Researcher: The target is the UPF0102 protein LKD31_03860 from Eubacteriales, and the binder is a nanobody.

Target sequence: MPNTGSGRLGEQLTAEYLEEKGYEIVERNFKCRFGEIDVIAQNDRYLAFVEVKTRSADGLSHPFEAITPSKRAKVIKTAQYYLINHETNLQPRFDAAAVFTENGALVKIEYLENAFY

Starting design: EVQLVESGGGLVQAGGSLRLSCAASGFNVSTSLMGWYRQAPGKQRVVVASISGSGITTYPDSVKGRFTISRDNAKNTVYLQMNSLKPEDTAVYYCAKLKLDINDEEHWGQGTQVTVSS

Computed backbone of the complex, before any changes:
Amino acid sequence: MPNTGSGRLGEQLTAEYLEEKGYEIVERNFKCRFGEIDVIAQNDRYLAFVEVKTRSADGLSHPFEAITPSKRAKVIKTAQYYLINHETNLQPRFDAAAVFTENGALVKIEYLENAFY
Amino acid sequence: EVQLVESGGGLVQAGGSLRLSCAASGFNVSTSLMGWYRQAPGKQRVVVASISGSGITTYPDSVKGRFTISRDNAKNTVYLQMNSLKPEDTAVYYCAKLKLDINDEEHWGQGTQVTVSS
Repeated sequence: MPNTGSGRLGEQLTAEYLEEKGYEIVERNFKCRFGEIDVIAQNDRYLAFVEVKTRSADGLSHPFEAITPSKRAKVIKTAQYYLINHETNLQPRFDAAAVFTENGALVKIEYLENAFY
Repeated sequence: EVQLVESGGGLVQAGGSLRLSCAASGFNVSTSLMGWYRQAPGKQRVVVASISGSGITTYPDSVKGRFTISRDNAKNTVYLQMNSLKPEDTAVYYCAKLKLDINDEEHWGQGTQVTVSS
């Protein structure tokens, strides 16, 4: 069972990072039959579909390694479903946010634009 | 140039309180991820508090309820209020500007000593 408390903190911090960069948060935890997307954000050019992964900074694998080919496929299908139902002229983009904690305290965020397609 | 200067450390008896200050220059604390870390002799440097640009605070369980991070954006200063201090809190305390972007760099102050006597 995923730790939703830690994941919710990671999503909130990612949303704050995006807002500081000039994005508007248009949806959180969008779900459909194909999967879910953690954060959907837009600016005047891009509609970003963002996968957020939170990990303890204990020397294990990088959080982006948890974005498997299967997960990528589900995110892409979910985004396609979103786009059919939400008309936009913005360029779709798939991003990833790695949120690092140490014993529950936030220590680092790494954000990667165009993380997969 | 990013600079962080800690102050407010000292000697305090167990059960006492101290307030540390971190005066920042070269960037705005209001839009930064800021943290307090400590390093006891022979130990690794570990986080004891962090505050996001929007003011979200997080703490490890070992200090939760006893330590409070805060900031004064007008003074560009971050604080650590430490209450109910224990001998195991004895360490050098560091203020840090933490990474918010893959291209960011961490920045650290020189540290301030806190000694808690039993």

With each chain numbered sequentially, how does this design sit?

Modeller: It spans a target helix, including L13, E16, Y17 and E20, and a target strand running from A105 to Y111. In CDR2, S52 and S54 hydrogen-bond to target E16, while S50 and T58 bond to the backbone of target L106. In CDR3, K99 and D101 pair backbone to backbone with target I109. The binder's L33, V47 and L98 add nonpolar contacts along the strand. All structures and binding effects here are predictions, not measurements, and may be mistaken.

Researcher: Taking that as the working design, what do Y59S and K99L do?

Modeller: They are predicted to weaken binding greatly. Y59 grazed target N103 to A105, while K99 lay against target K108, paired with I109 and formed a salt bridge with E110. The variant cannot be placed reliably, so its contacts are unknown.

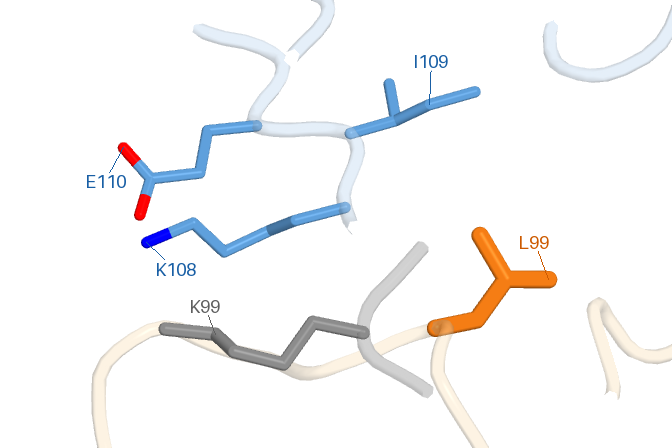
K99L laid onto the earlier pose, with the old side chain gray, the new one orange and target K108, I109 and E110 blue. Here and below, any dashes link polar atoms that lie close in one sampled model; only those that persist from model to model count as bonds in the text.

Researcher: What about G53L with L100Y?

Modeller: This variant is expected to be a stronger binder and becomes the working design. G53 had no stable contact, whereas leucine reaches target E20. Tyrosine at 100 keeps the contact with target I109, rests against Y17 and hydrogen-bonds to its backbone. Covering more of the helix may explain the gain, though either substitution could be responsible.

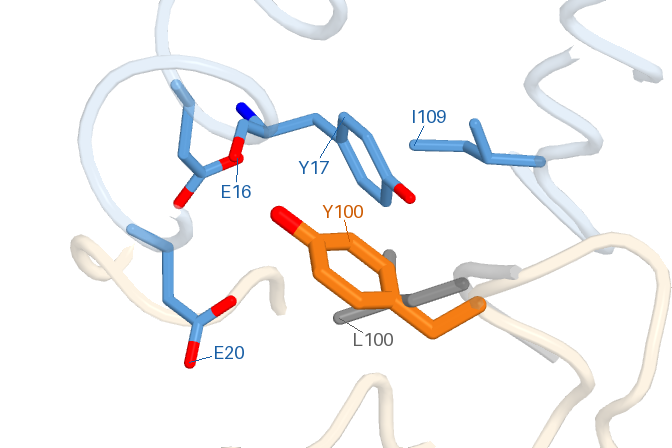
L100Y beside target E16, Y17, E20 and I109.

Researcher: And S54G with E106L in the binder?

Modeller: The pair is predicted to be advantageous and is carried forward. Glycine gives up serine's side-chain hydrogen bond to target E16 but keeps the backbone one. Binder position 106 has no lasting contact either way, and K99 loses its salt bridge, so the contacts do not explain the improvement.

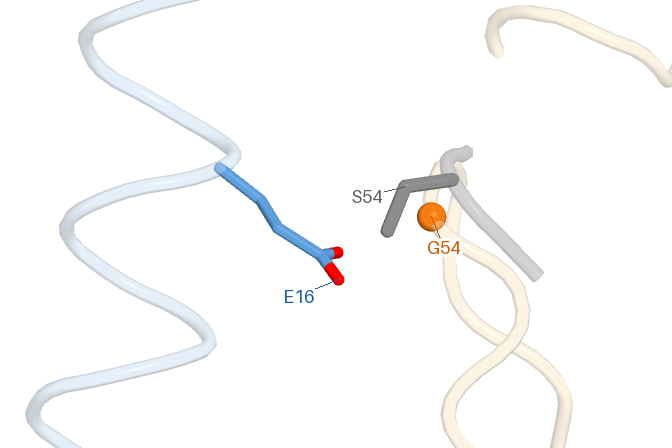
S54G beside target E16.

Researcher: How do L33K and T58R fare?

Modeller: They are predicted to be very damaging, and no dependable pose emerges. L33 lay against target L106 and K108, while T58 touched target L9 and A105 and bonded to the L106 backbone. Long, charged side chains probably suit these largely nonpolar surroundings poorly.

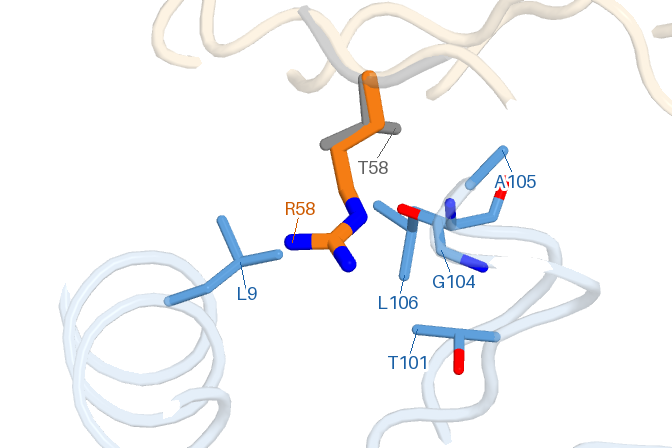
T58R laid onto the earlier pose, near target L9, A105 and L106.

Researcher: Suppose S50 and L98 both become threonine, S50T and L98T?

Modeller: That is expected to reduce affinity. T50 still touches target L106 but loses serine's hydrogen bond to its backbone, and T98 only brushes target V107, which leucine covered. Either loss could loosen the hold on the strand, even though K99 regains its salt bridge.

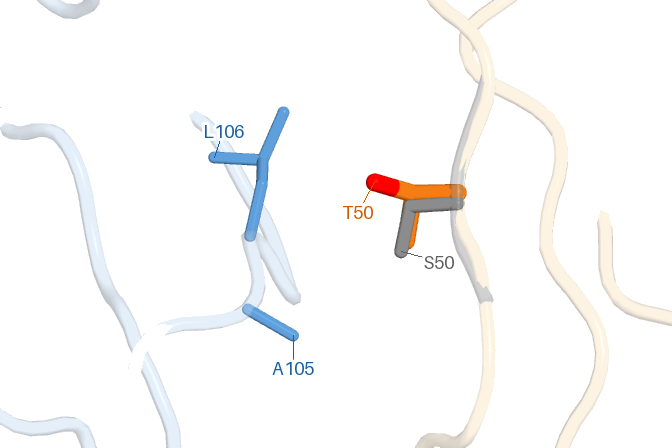
S50T beside target A105 and L106.

Researcher: What happens with Y59T and L98N?

Modeller: The variant is expected to be a weaker binder. Position 59 stays in faint contact with target N103 and A105, and N98 still meets target V107. A polar amide may be a poorer partner for valine than leucine is, but losing the tyrosine could also matter.

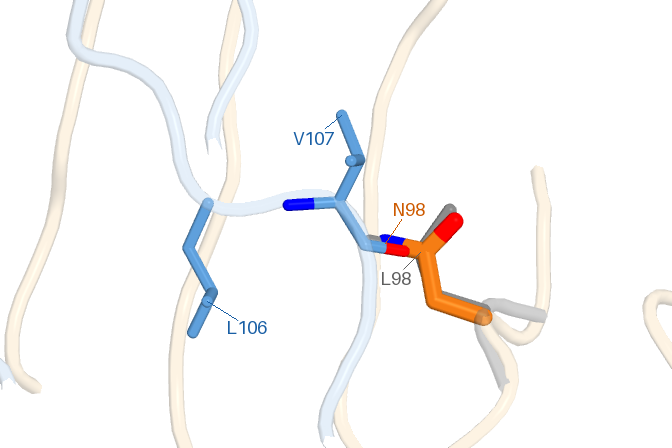
L98N beside target L106 and V107.

Researcher: And T58I with Y59W?

Modeller: Together they are predicted to be very harmful. Isoleucine touches target L9, A105 and L106 but has no hydroxyl to bond to the L106 backbone. Tryptophan merely skims the target, as tyrosine did, and binder I56 loses target L13. The missing hydrogen bond is a plausible cause, though it is not isolated.

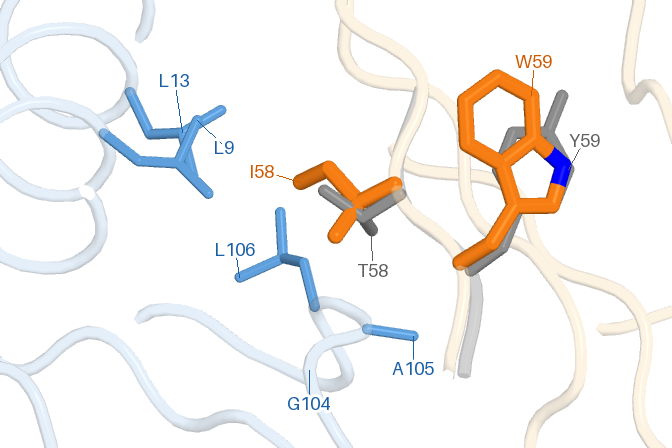
T58I and Y59W near target L9, L13, G104, A105 and L106.

Researcher: What does L33K do alongside G54N?

Modeller: Affinity is expected to fall sharply. L33 contacted the target strand and G54 bonded through its backbone to target E16, but the variant has no trustworthy placement. Both variants containing L33K behave this way, which casts suspicion on a charge at 33.

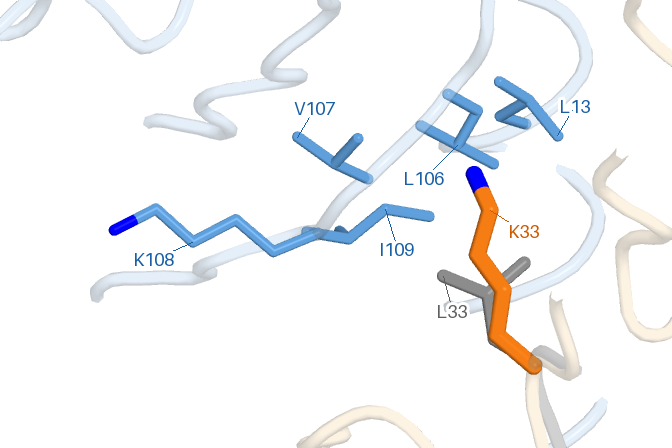
L33K laid onto the earlier pose, near target L13 and L106 to I109.

Researcher: How about I56Q and I102H?

Modeller: They are predicted to weaken binding. Glutamine keeps isoleucine's contacts with target Q12 and L13 and adds L9, but that puts a polar group near two leucines, possibly a poor match. At binder position 102, contact with target E110 gives way to a glancing touch on Y111.

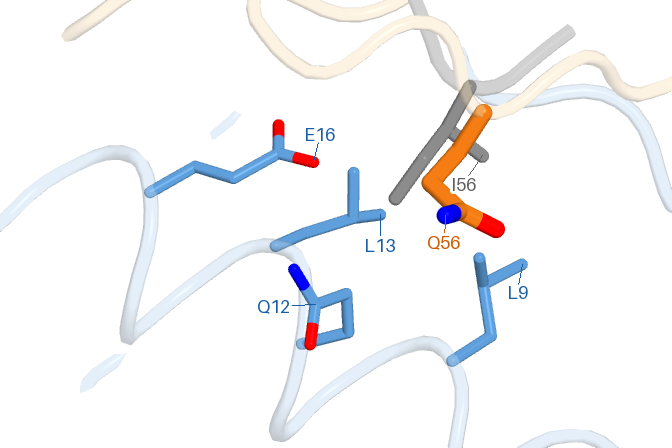
I56Q among target L9, Q12, L13 and E16.

Researcher: What follows from Y100L with D101G?

Modeller: This pair is expected to enhance affinity, and the working design takes both. Leucine keeps contact with target Y17 and I109 without tyrosine's hydrogen bond. Glycine drops aspartate's hydrogen bond to target Y17 and salt bridge with K21, yet retains the backbone pairing with I109. Meanwhile, binder L53 gains target E16, and binder L33 shifts from target L106 to V107. Perhaps the aspartate cost more to strip of water than its bonds repaid, but the contacts give no clear explanation.

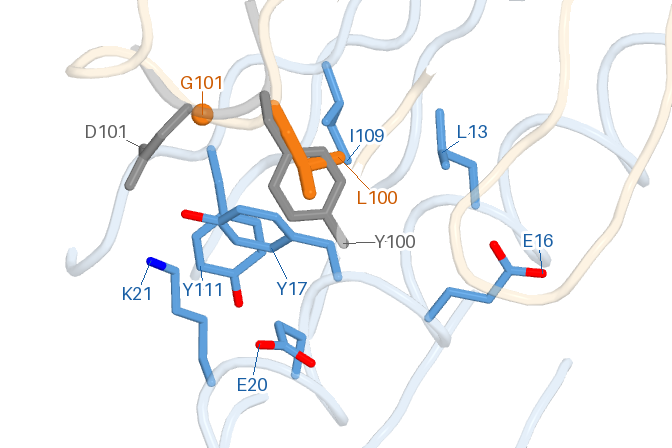
Y100L and D101G near target Y17, E20, K21 and I109.

Researcher: And S52I with T58A?

Modeller: That variant is expected to be a much weaker binder. Isoleucine trades serine's hydrogen bond to target E16 for packing against Q12, L13 and E16. Alanine loses threonine's bond to the target L106 backbone and hardly reaches L9 or A105. The added packing apparently cannot replace these polar anchors.

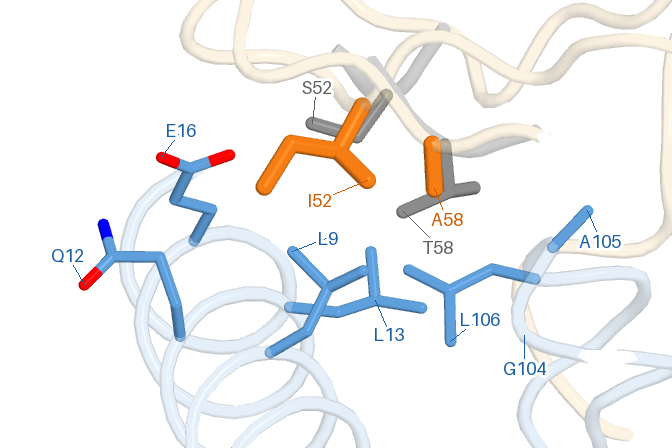
T58A and S52I near target L9, L13, E16, A105 and L106.

Researcher: What about G54L with K99L?

Modeller: They are predicted to be highly damaging, leaving no credible pose. G54 bonded to target E16, and K99 lay along target K108 while pairing with I109. Leucine could in principle keep those backbone bonds, so the cause is unclear, although both variants containing K99L fare badly.

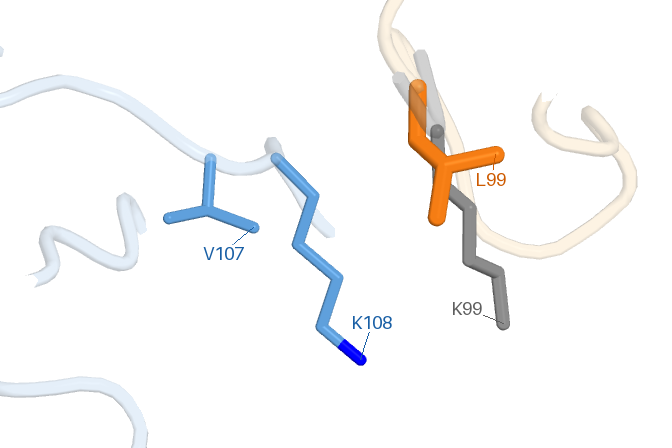
K99L beside target V107 and K108.

Researcher: How do T31N and L98Y compare with the working design?

Modeller: They are expected to reduce affinity substantially. N31 touches target E20 as threonine did, and Y98 extends from target V107 onto L106. However, binder L33 loses target V107, T58 packs less against the strand, and I102 leaves target E110. The larger ring may unsettle its neighbours.

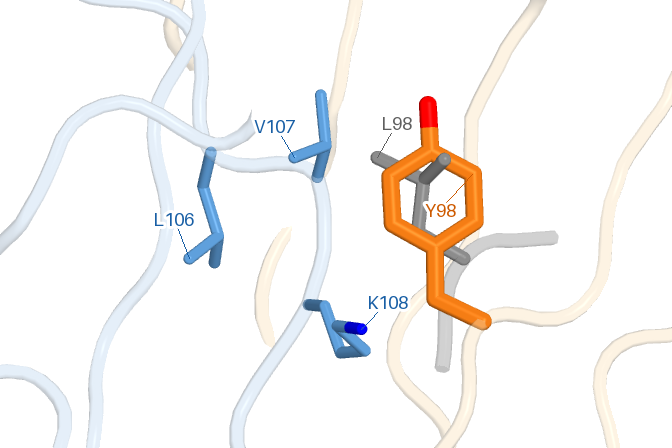
L98Y beside target L106, V107 and K108.

Researcher: And S52T with G55D?

Modeller: These are predicted to be tolerated, with binding about unchanged, so the working design stays as it is. Threonine preserves the hydrogen bond to target E16 and adds contact with L13, consistent with the hydroxyl being what matters. G55 only grazed target E16, and aspartate makes no persistent contact.

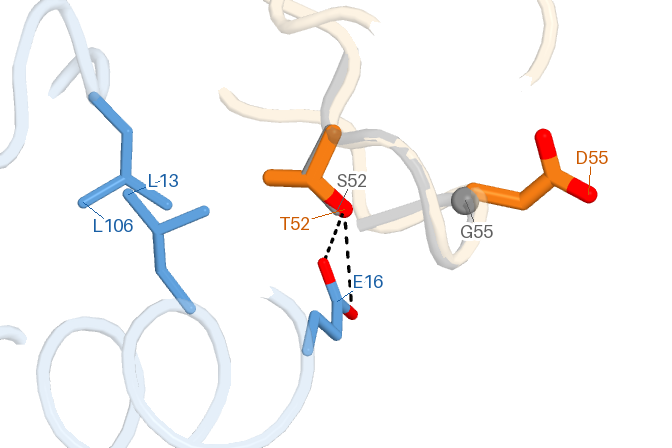
S52T and G55D near target L13, E16 and L106.

Researcher: What do S52E and L98E do?

Modeller: Binding is predicted to weaken severely, and the variant's position is uncertain. In the earlier pose, one glutamate would replace a hydrogen-bond donor beside the negatively charged target E16, and the other would replace leucine against target V107. Repulsion and a buried charge are both plausible penalties.

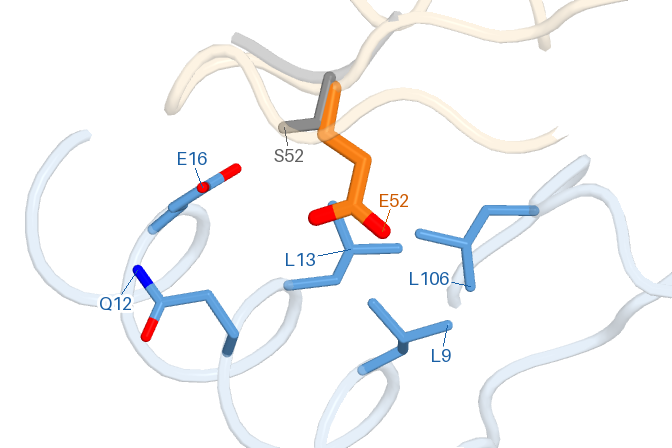
S52E laid onto the earlier pose, near target Q12, L13 and E16.

Researcher: How does Y59N with L100K turn out?

Modeller: It is predicted to be harmful. Position 59 still skims target N103 to A105. Lysine keeps contact with target Y17 and gains a salt bridge with E20, but gives up leucine's contact with I109, while binder T31 loses target E20. Nonpolar contact across helix and strand may be worth more than the charge pair.

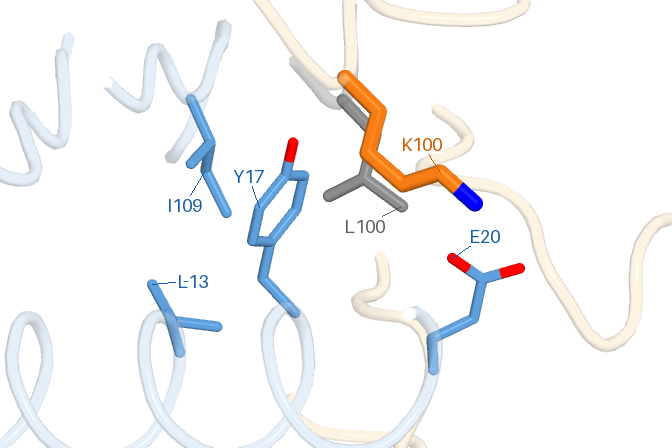
L100K among target L13, Y17, E20 and I109.

Researcher: And L53W with G55L?

Modeller: A far weaker binder is expected. Tryptophan keeps leucine's contacts with target E16 and E20 and adds a hydrogen bond to the E16 backbone, while L55 loses glycine's faint touch on that residue. Between them, binder G54 loses its own bond to target E16, suggesting that the extra bulk distorts the turn.

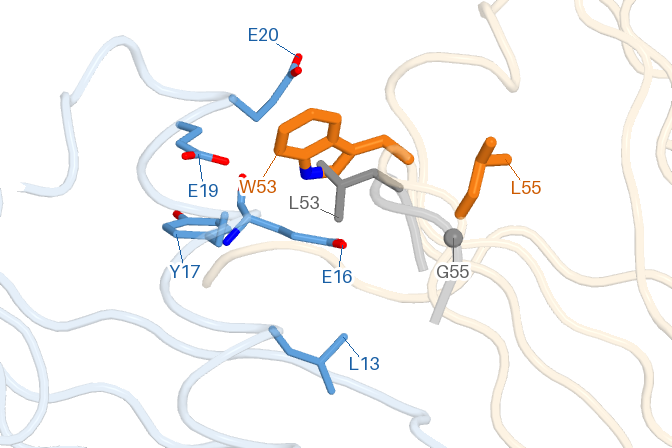
L53W and G55L near target E16, Y17, E19 and E20.

Researcher: What about T31Y with T58R?

Modeller: The pair is expected to reduce affinity greatly, and no reliable arrangement is found. T31 rested on target E20, while T58 fitted among target L9, A105 and L106. As in the other T58R variant, arginine may be too large to fit there and preserve the bond to the strand.

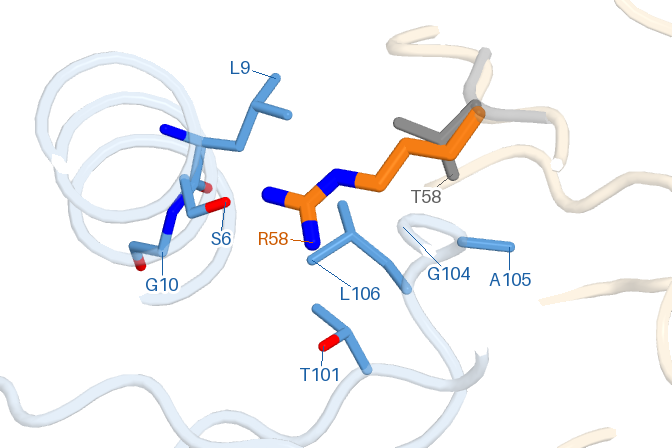
T58R laid onto the earlier pose, near target S6, L9, A105 and L106.

Researcher: And I56N with Y59V?

Modeller: They are predicted to be strongly damaging. I56 lay against target Q12 and E16, and Y59 brushed target N103 to A105. Neither replacement holds a stable contact, and the binder shifts, so these side chains may help seat CDR2.

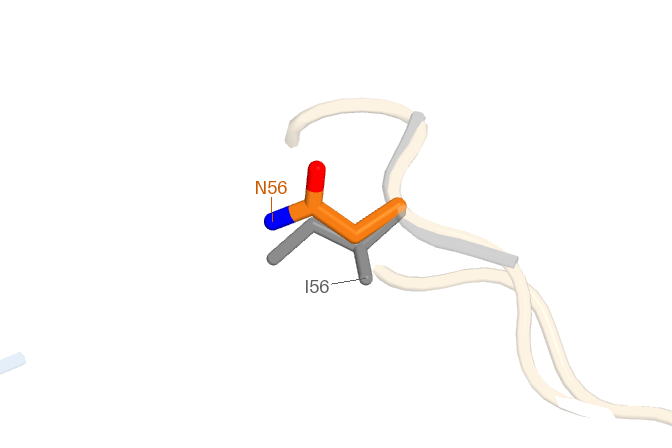
I56N, with the old binder laid onto the new pose and no target residue close enough to be drawn.

Researcher: Which design comes out best overall?

Modeller: It is the working design carrying G53L, S54G, D101G and E106L, with position 100 back at leucine. It is expected to be a much stronger binder than the start, and its interface is predicted with confidence.

Final design: EVQLVESGGGLVQAGGSLRLSCAASGFNVSTSLMGWYRQAPGKQRVVVASISLGGITTYPDSVKGRFTISRDNAKNTVYLQMNSLKPEDTAVYYCAKLKLGINDELHWGQGTQVTVSS

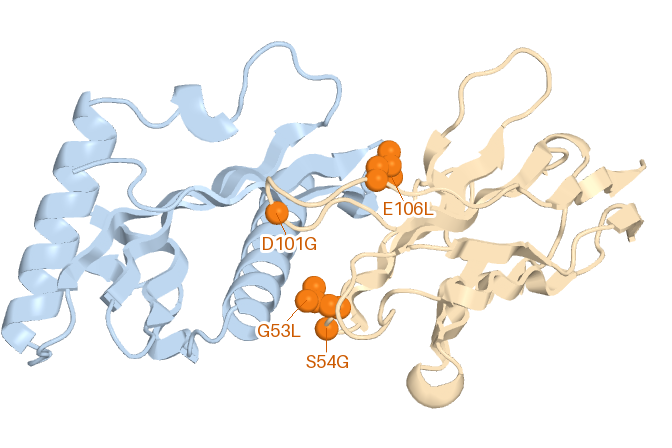
The final complex, with the target pale blue, the binder pale orange and side chains that differ from the start as orange spheres.

Researcher: What does this target want from a binder?

Modeller: The predictions favor small hydrogen-bonding side chains surrounded by moderately sized nonpolar ones, although paired substitutions make each preference an inference. Binder S50 and T58 anchor the backbone of target L106, and serine or threonine at 52 engages target E16. The backbone of binder 99 and 101 pairs with target I109, with lysine favored at 99. Glycine suffices at binder 54 and 101, where the backbone does the bonding.

Around these anchors, the predictions favor leucine at binder 33 and 98 against target V107, at 53 against target E16 and E20, and at 100 across target Y17 and I109. They also favor keeping binder I56 and Y59. They disfavor charges at binder 33, 52, 58, 98 and 100, losing the hydroxyl at 52 or 58, polar or aromatic replacements at 98, and further bulk in the turn from 53 to 55.